# Fitting a minibinder to a glycosyltransferase surface

How can a small helical protein grip a surface that mixes oily side chains with arginines and polar loops? It must cover the nonpolar parts closely without stranding charges away from water or a partner. That is the problem at this site on a glycosyltransferase family 4 protein from Actinospicaceae. All structures and binding outcomes here come from computation, not measurement.

The target: MRIAMVSAHYAPFAGGVESHVEEIAKRLAERGEAVEVLTHHDSPGLPDTETREGVLVRRYKVPVNSRHFGVSPAVWATLLRHRGRYDVVHAHGYHSAAPLAAAMAGASPMVFTPHYHGTGHSPLRKAIHIPYRAAGAAIAARSQRIICVSRAEADLFLTHFPSARPRVTVIPNGVDLGRITAARPFPDVEAVVITGGRLESYKQVDRIVEAMALTPPGLRLVVTGDGPERGRLEALADERAVRDRVSFIGRVQTDPLYRWYASAEVFCSMSSNEAMPVTILELLAAGARVVASDIPAHRDIRERTAGAITLVPLDADPGVLARALERAVKAAPAPAQRIPTWDEVTTQTLDVYRDVTSAVAVA

The starting 70-residue binder: DEDIEKAVEEAKKLIKEKAKESPASAFDALTDAVQDIFKKSDPDEAEKAFIELFDYYFDLMEEADDDDDD

Computed backbone of the complex, before any changes:
Amino acid sequence: MRIAMVSAHYAPFAGGVESHVEEIAKRLAERGEAVEVLTHHDSPGLPDTETREGVLVRRYKVPVNSRHFGVSPAVWATLLRHRGRYDVVHAHGYHSAAPLAAAMAGASPMVFTPHYHGTGHSPLRKAIHIPYRAAGAAIAARSQRIICVSRAEADLFLTHFPSARPRVTVIPNGVDLGRITAARPFPDVEAVVITGGRLESYKQVDRIVEAMALTPPGLRLVVTGDGPERGRLEALADERAVRDRVSFIGRVQTDPLYRWYASAEVFCSMSSNEAMPVTILELLAAGARVVASDIPAHRDIRERTAGAITLVPLDADPGVLARALERAVKAAPAPAQRIPTWDEVTTQTLDVYRDVTSAVAVA
Amino acid sequence: DEDIEKAVEEAKKLIKEKAKESPASAFDALTDAVQDIFKKSDPDEAEKAFIELFDYYFDLMEEADDDDDD
């Protein structure tokens, strides 16, 4: 099957949407599908075209004169000019122009994964603001299937786009279970809480740093990743006199990252907004307990796990969070969790592609 | 060129008129206009028209949103 995946960003750019697309695309290619990713130039020094793990990656320049977000007429023109090249077009990211370009090109059959989780400059309400709602309705109407990565995302999406209901299905994110379970913990690392990802304000890592000031001196925090909040978080750790217990380790390659996951007793996320956080799934697969903010995405994961997740109020006092972290670090190991694998996700995604291509052929 | 500028202004009028019917009708008008311009124009000029009409559509939708939801 000839598959075009359309996304605003792709590897080596780090992010939740990009990782999701990469994990599925490379596994589709491993299964012998002809996979192309149409994406934007987002980092200096990357080639216009390359093959990554069997996936043909095409990068297009984004003109600087668009006021609303990174739109590429070249992606749209490619899809319009080459409409017979692909058996299916799978567009990713409601909060980007990539699905708009595919919809405006008349891509058919089109599969849409919105990643409807409020990435942007404010919580959920701004992320689904009406300027994008009108375009979202049009994208949804032109999509033969819509894949949400969680029931929480699907419920939210259908609140705003109820006519899409017959076309919506849920396929959760997965993990690389083999690679995670093979990772060896670092020696002499104990009593570690880990957090991280892209250090944006909505991740609310500052809430975790505040809580560390109310925990015993033996408890340590490891912050993975980087982002605009890093300098402020470092200054906060100094202000709270916990800098010696908080390690900011930056972006980490996958194998060392999974060693950190194997070393941590607890993962903590105080995110105000998530669609389906893969990092929580990865830490559960590594055997860690999770302390997470009480948001719909985290509730969805808890419902599918056996007592490994403690939810705290999003507005919890630092003391409430500190006590939750202490209890989680001291707790007996959580029961083994059944976490979806990326191979299972890829199978389900390919079944959707077969359904939409079979429906077009029969008609 | 002058023909493209006229086509863009005509498209803006139609997009605005269709927005009175529904946001979906306005999006259809946007889609048809950019595809039509692409068929009739140099790639560089079609790209400029795409961006101008795209920004016009979202400006128009943003104005409607600010009136309703703030």

The binder's helices 2 and 3 face the target. Each mutant is made from, and compared with, the working design, meaning the best so far.

## The target's helices and the loop beside them

What do F27M and D55K do together? The mutant ranks far worse, with no reliable bound structure. Binder F27 normally lies against target L100, M104, A138 and R142, while binder D55 forms a salt bridge with target R67. Losing the ring could loosen the fit, and lysine could repel the arginine.

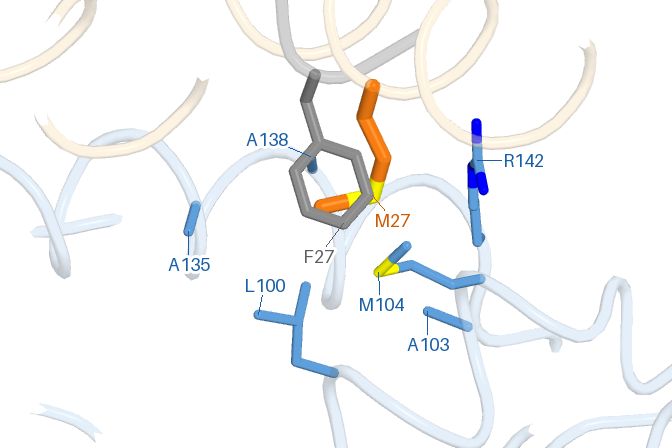
F27M near target L100, M104 and R142, with the old side chain gray, the new one orange and target residues blue. The close-ups each come from a single predicted structure, whose polar contacts are dashed; the description keeps to bonds found in a majority of the models.

How about Q35Y, I51R and F58Y? Predicted affinity falls sharply, and the binder finds no dependable placement. Its Q35 hydrogen-bonds to the backbone of target M104, I51 touches the loop at target P63, and F58 nestles among target F69, L100 and P131. Added bulk, charge or a buried hydroxyl might each be responsible.

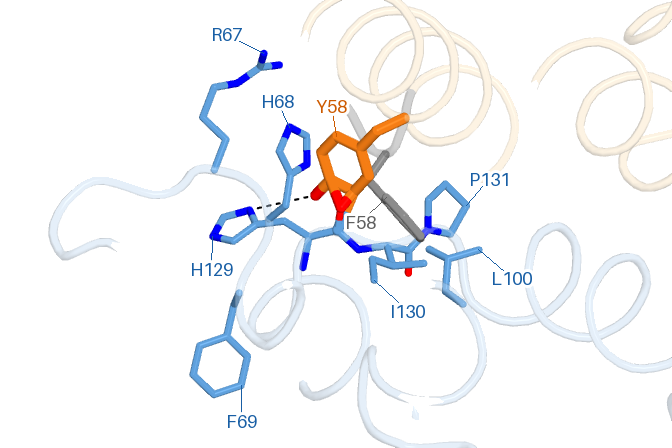
F58Y near target F69, L100 and P131.

Does the picture change with D28N, F50V and I51V? This mutant ranks worse. Binder N28 offers target R142 a hydrogen bond in place of a salt bridge, and V51 shifts along the loop. V50 only grazes target V71, P73 and W76 and no longer reaches M104, so the smaller side chain may leave a gap.

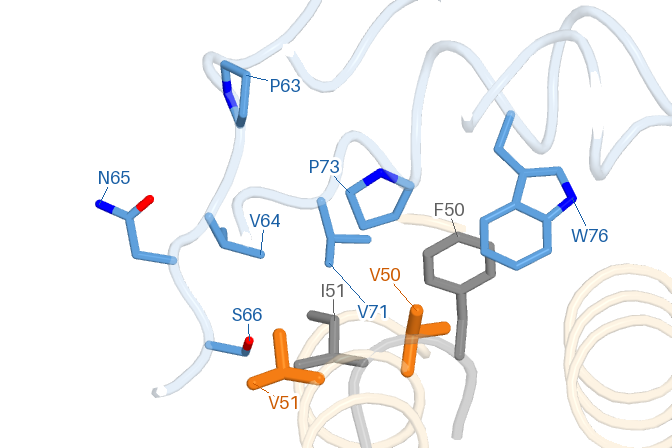
I51V and F50V near target S66, V71, P73 and W76.

What follows from I51T, D55Y and D65E? Predicted affinity increases, and this becomes the working design. Binder Y55 gives up the salt bridge to target R67 but spreads across R67, F69 and V71 and hydrogen-bonds to N65. Binder T51 moves to target V71, and E65 reaches P131 as well as I130. Tyrosine's ring and hydroxyl plausibly suit this partly polar loop, though the three mutations share the credit.

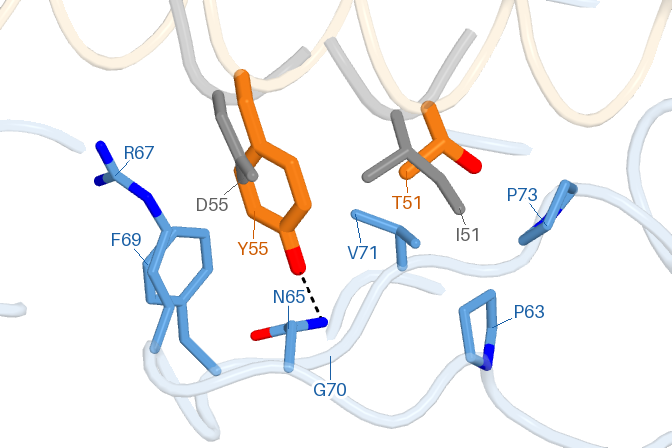
D55Y and I51T near target N65, R67, F69 and V71.

## Around target W76

How does the binder respond to V34L, E47M and F50Y? The calculation favors them, and all three are carried forward. Binder L34 keeps target W76 but leaves M104, while Y50 adds S72 to the old ring's partners. M47 meets target P73, A74 and A77 just as glutamate did, but an uncharged side chain probably suits that nonpolar patch better.

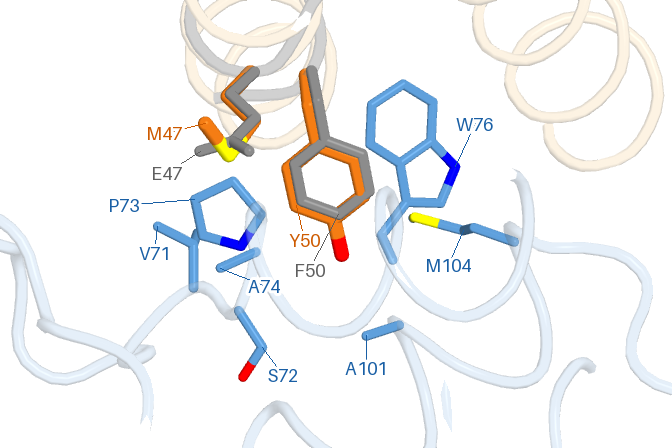
F50Y and E47M near target S72, P73, A74 and W76.

What if Q35L and Y50M come next? They are predicted to weaken binding greatly, leaving no trustworthy complex. Leucine cannot make binder Q35's side-chain hydrogen bonds to target R83 and the M104 backbone. Methionine, though hydrophobic, lacks the flat face that binder Y50 presents to target P73 and W76. Either loss could matter.

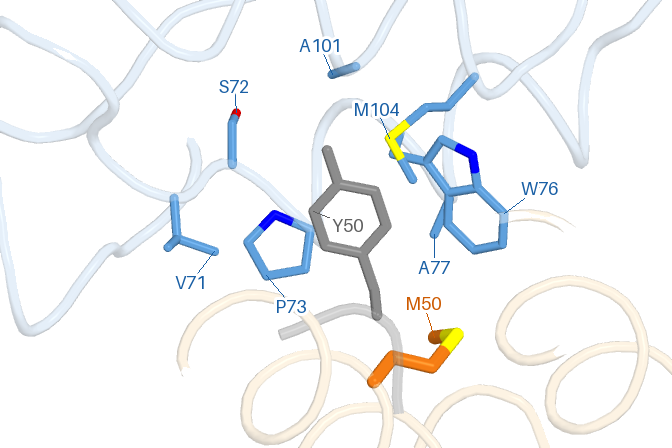
Y50M near target P73, W76 and M104.

## Across target M104 and its flanks

What comes of S25A and Y57W? The pair is predicted to strengthen binding and joins the working design. Neither binder position had a steady target contact, and A25 still has none. W57, however, reaches target A134 and A135, whose small side chains leave room for a broad ring. That is a likely source of the gain, although alanine may also stabilize the binder's helix.

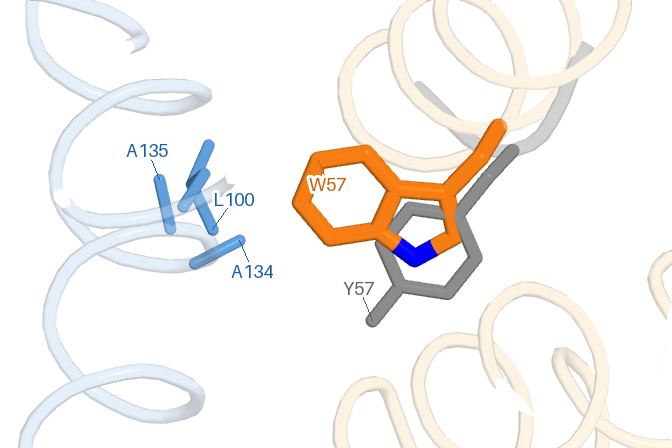
Y57W near target L100, A134 and A135.

Where do T31S, Q35R and F58L leave things? Predicted affinity is about unchanged, so the working design stays. Binder S31 still touches target M104, but R35 loses the backbone hydrogen bond and sits near the like charge of target R83. Binder L58 keeps P131 and loses F69. New contacts from binder F54 to target A97 and M104 may compensate.

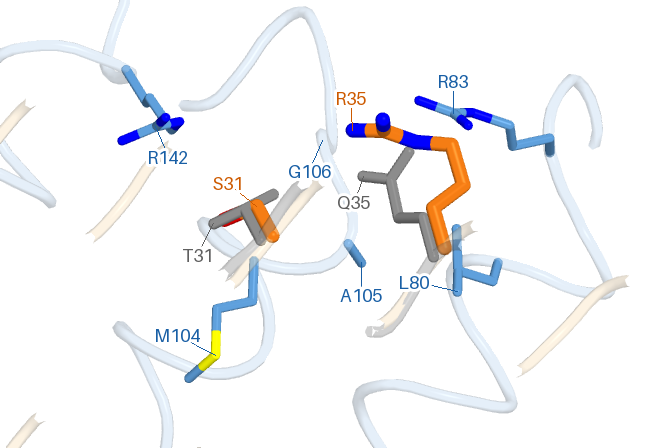
Q35R and T31S near target L80, R83 and M104.

And F27W with Q35W and F58I? The calculation strongly disfavors them and yields no convincing binding mode. Tryptophans may crowd the spaces that binder F27 and Q35 occupy on either side of target M104. Isoleucine, branched close to the backbone, may fit poorly where binder F58 meets target F69 and P131.

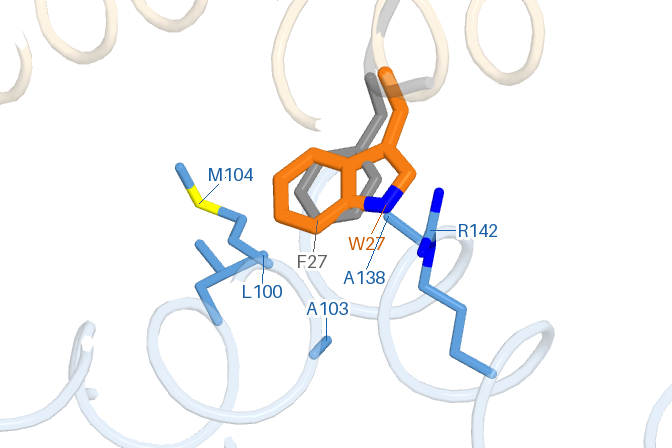
F27W, overlaid on the earlier design's pose, near target L100, M104 and R142.

What happens with L30W, F38V and A46W? The mutant ranks far worse and has no credible docked position. Binder L30 and A46 already touch target M104 and W76, respectively, so tryptophans there may collide. Meanwhile, valine is probably too short to cover target W76, A77, L80 and R81 as binder F38 does.

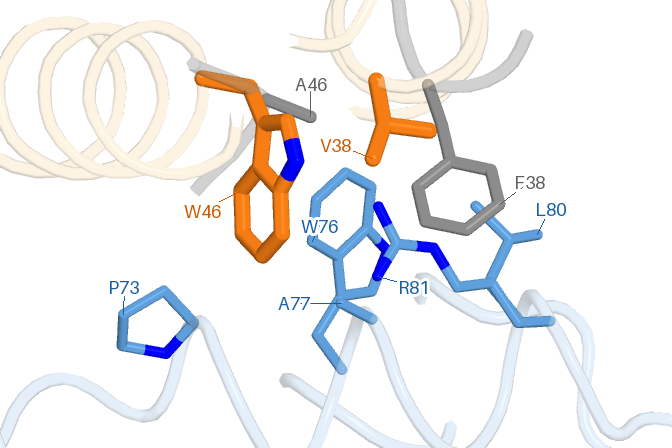
F38V and A46W near target W76, A77, L80 and R81.

## The binder's aromatic face

How do Y50F, F54T and Y55D compare? They rank about level with the working design and are not kept. Binder F50 retains all the tyrosine's partners, suggesting that the hydroxyl is dispensable. T54 trades target F69, V71 and L100 for M104, and D55 holds only S66. Binder T51 and F58 pick up contacts, perhaps offsetting those losses.

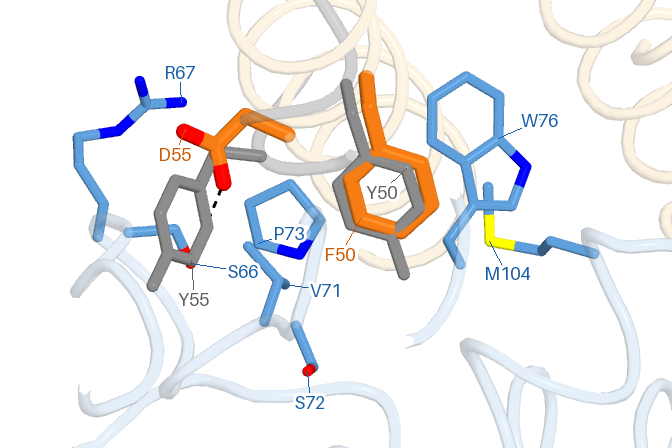
Y50F and Y55D near target S66, R67, P73 and W76.

What is the effect of F38L, F54L and E65Y? Predicted affinity holds roughly steady, and the working design is retained. Binder L38 reaches the same target residues as phenylalanine, L54 exchanges F69 for M104, and Y65 stays against I130. Leucine seems to supply enough nonpolar bulk at both 38 and 54.

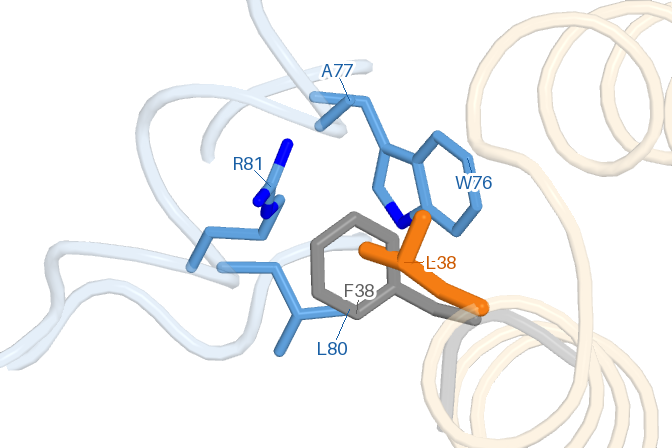
F38L near target W76, A77, L80 and R81.

What about F27I, F38N and F54A? Predicted affinity decreases steeply, and no bound arrangement is reliable. Three binder rings disappear at once, from positions covering target M104, W76 and V71. Smaller replacements could leave cavities, and asparagine would bring a polar amide to a largely oily patch.

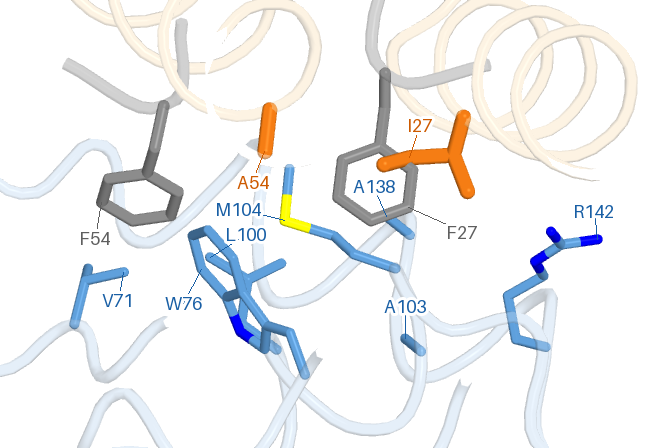
F27I and F54A near target V71, L100 and M104.

How do F27E, Y50I and E62F fare? They are heavily disfavored by the calculation, which cannot place the binder with confidence. Glutamate at binder 27 might pair with target R142, but would also put a charge beside L100 and M104. Isoleucine removes binder Y50's ring from target W76, while the effect of replacing binder E62, beside target P131, is unclear.

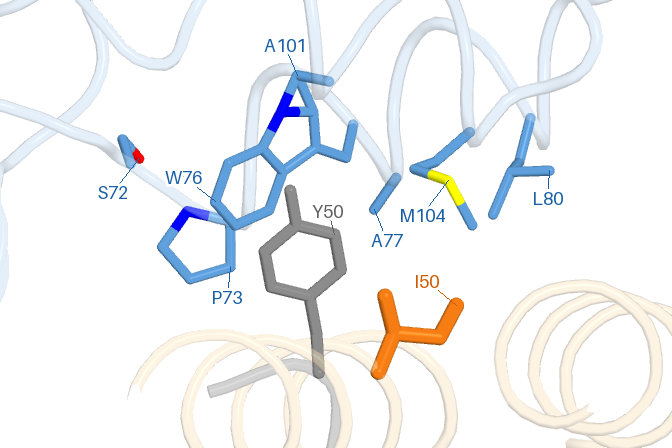
Y50I near target P73, W76 and M104.

What results from D28S, M47L and F58V? Predicted affinity falls a long way. Binder S28 scarcely reaches target R142, so the salt bridge is gone. L47 keeps P73 but loses A74 and A77, and V58 touches H68 instead of F69 and P131. Shorter side chains appear to loosen the interface in three places.

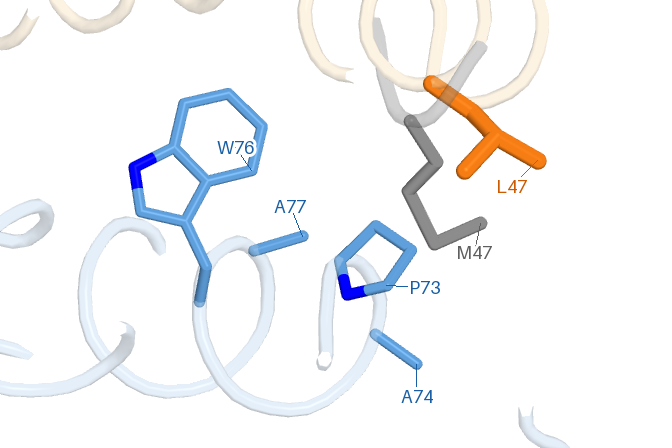
M47L near target P73, A74 and A77.

## The interface as a whole

The best design carries S25A, V34L, E47M, F50Y, I51T, D55Y, Y57W and D65E. It ranks far better than the start, and its interface is predicted with confidence.

Its sequence: DEDIEKAVEEAKKLIKEKAKESPAAAFDALTDALQDIFKKSDPDEAMKAYTELFYYWFDLMEEAEDDDDD

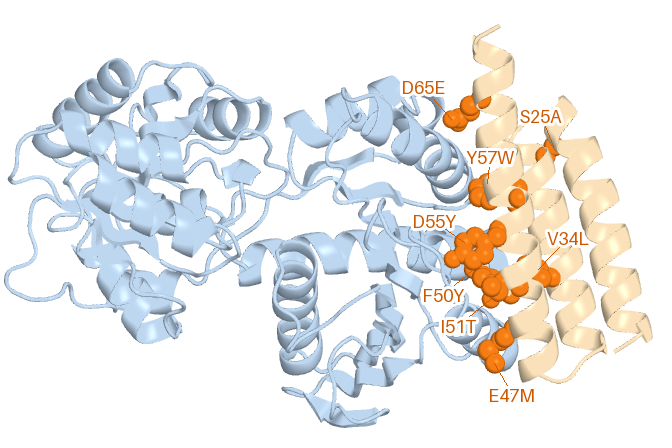
The final complex, with the target pale blue, the binder pale orange and side chains that differ from the start as orange spheres.

So what does this target want? Every mutant combines mutations, so lessons about single positions are inferences. The predictions favor a hydrophobic face centered on target W76 and M104, with phenylalanine at binder 27, phenylalanine or tyrosine at 50, and phenylalanine or leucine at 38. Phenylalanine or leucine also serves at 54 and 58, and 54 can accept threonine.

Around that core, the favored design places binder M47 over target P73 and A74, W57 over A134 and A135, and Y55 along the loop, though aspartate is tolerated at 55. Binder D28 and D59 balance target R142 and R67, and Q35 hydrogen-bonds to the target backbone.

Mutants are disfavored when they replace F27, remove the ring at 50 or the charge at 28, or put valine or asparagine at 38, or valine, isoleucine or tyrosine at 58. Large rings at 30, 35 and 46 also appear only in poorly ranked mutants. Overall, the predictions favor nonpolar side chains sized to their spaces, with acidic partners for the arginines at the rim.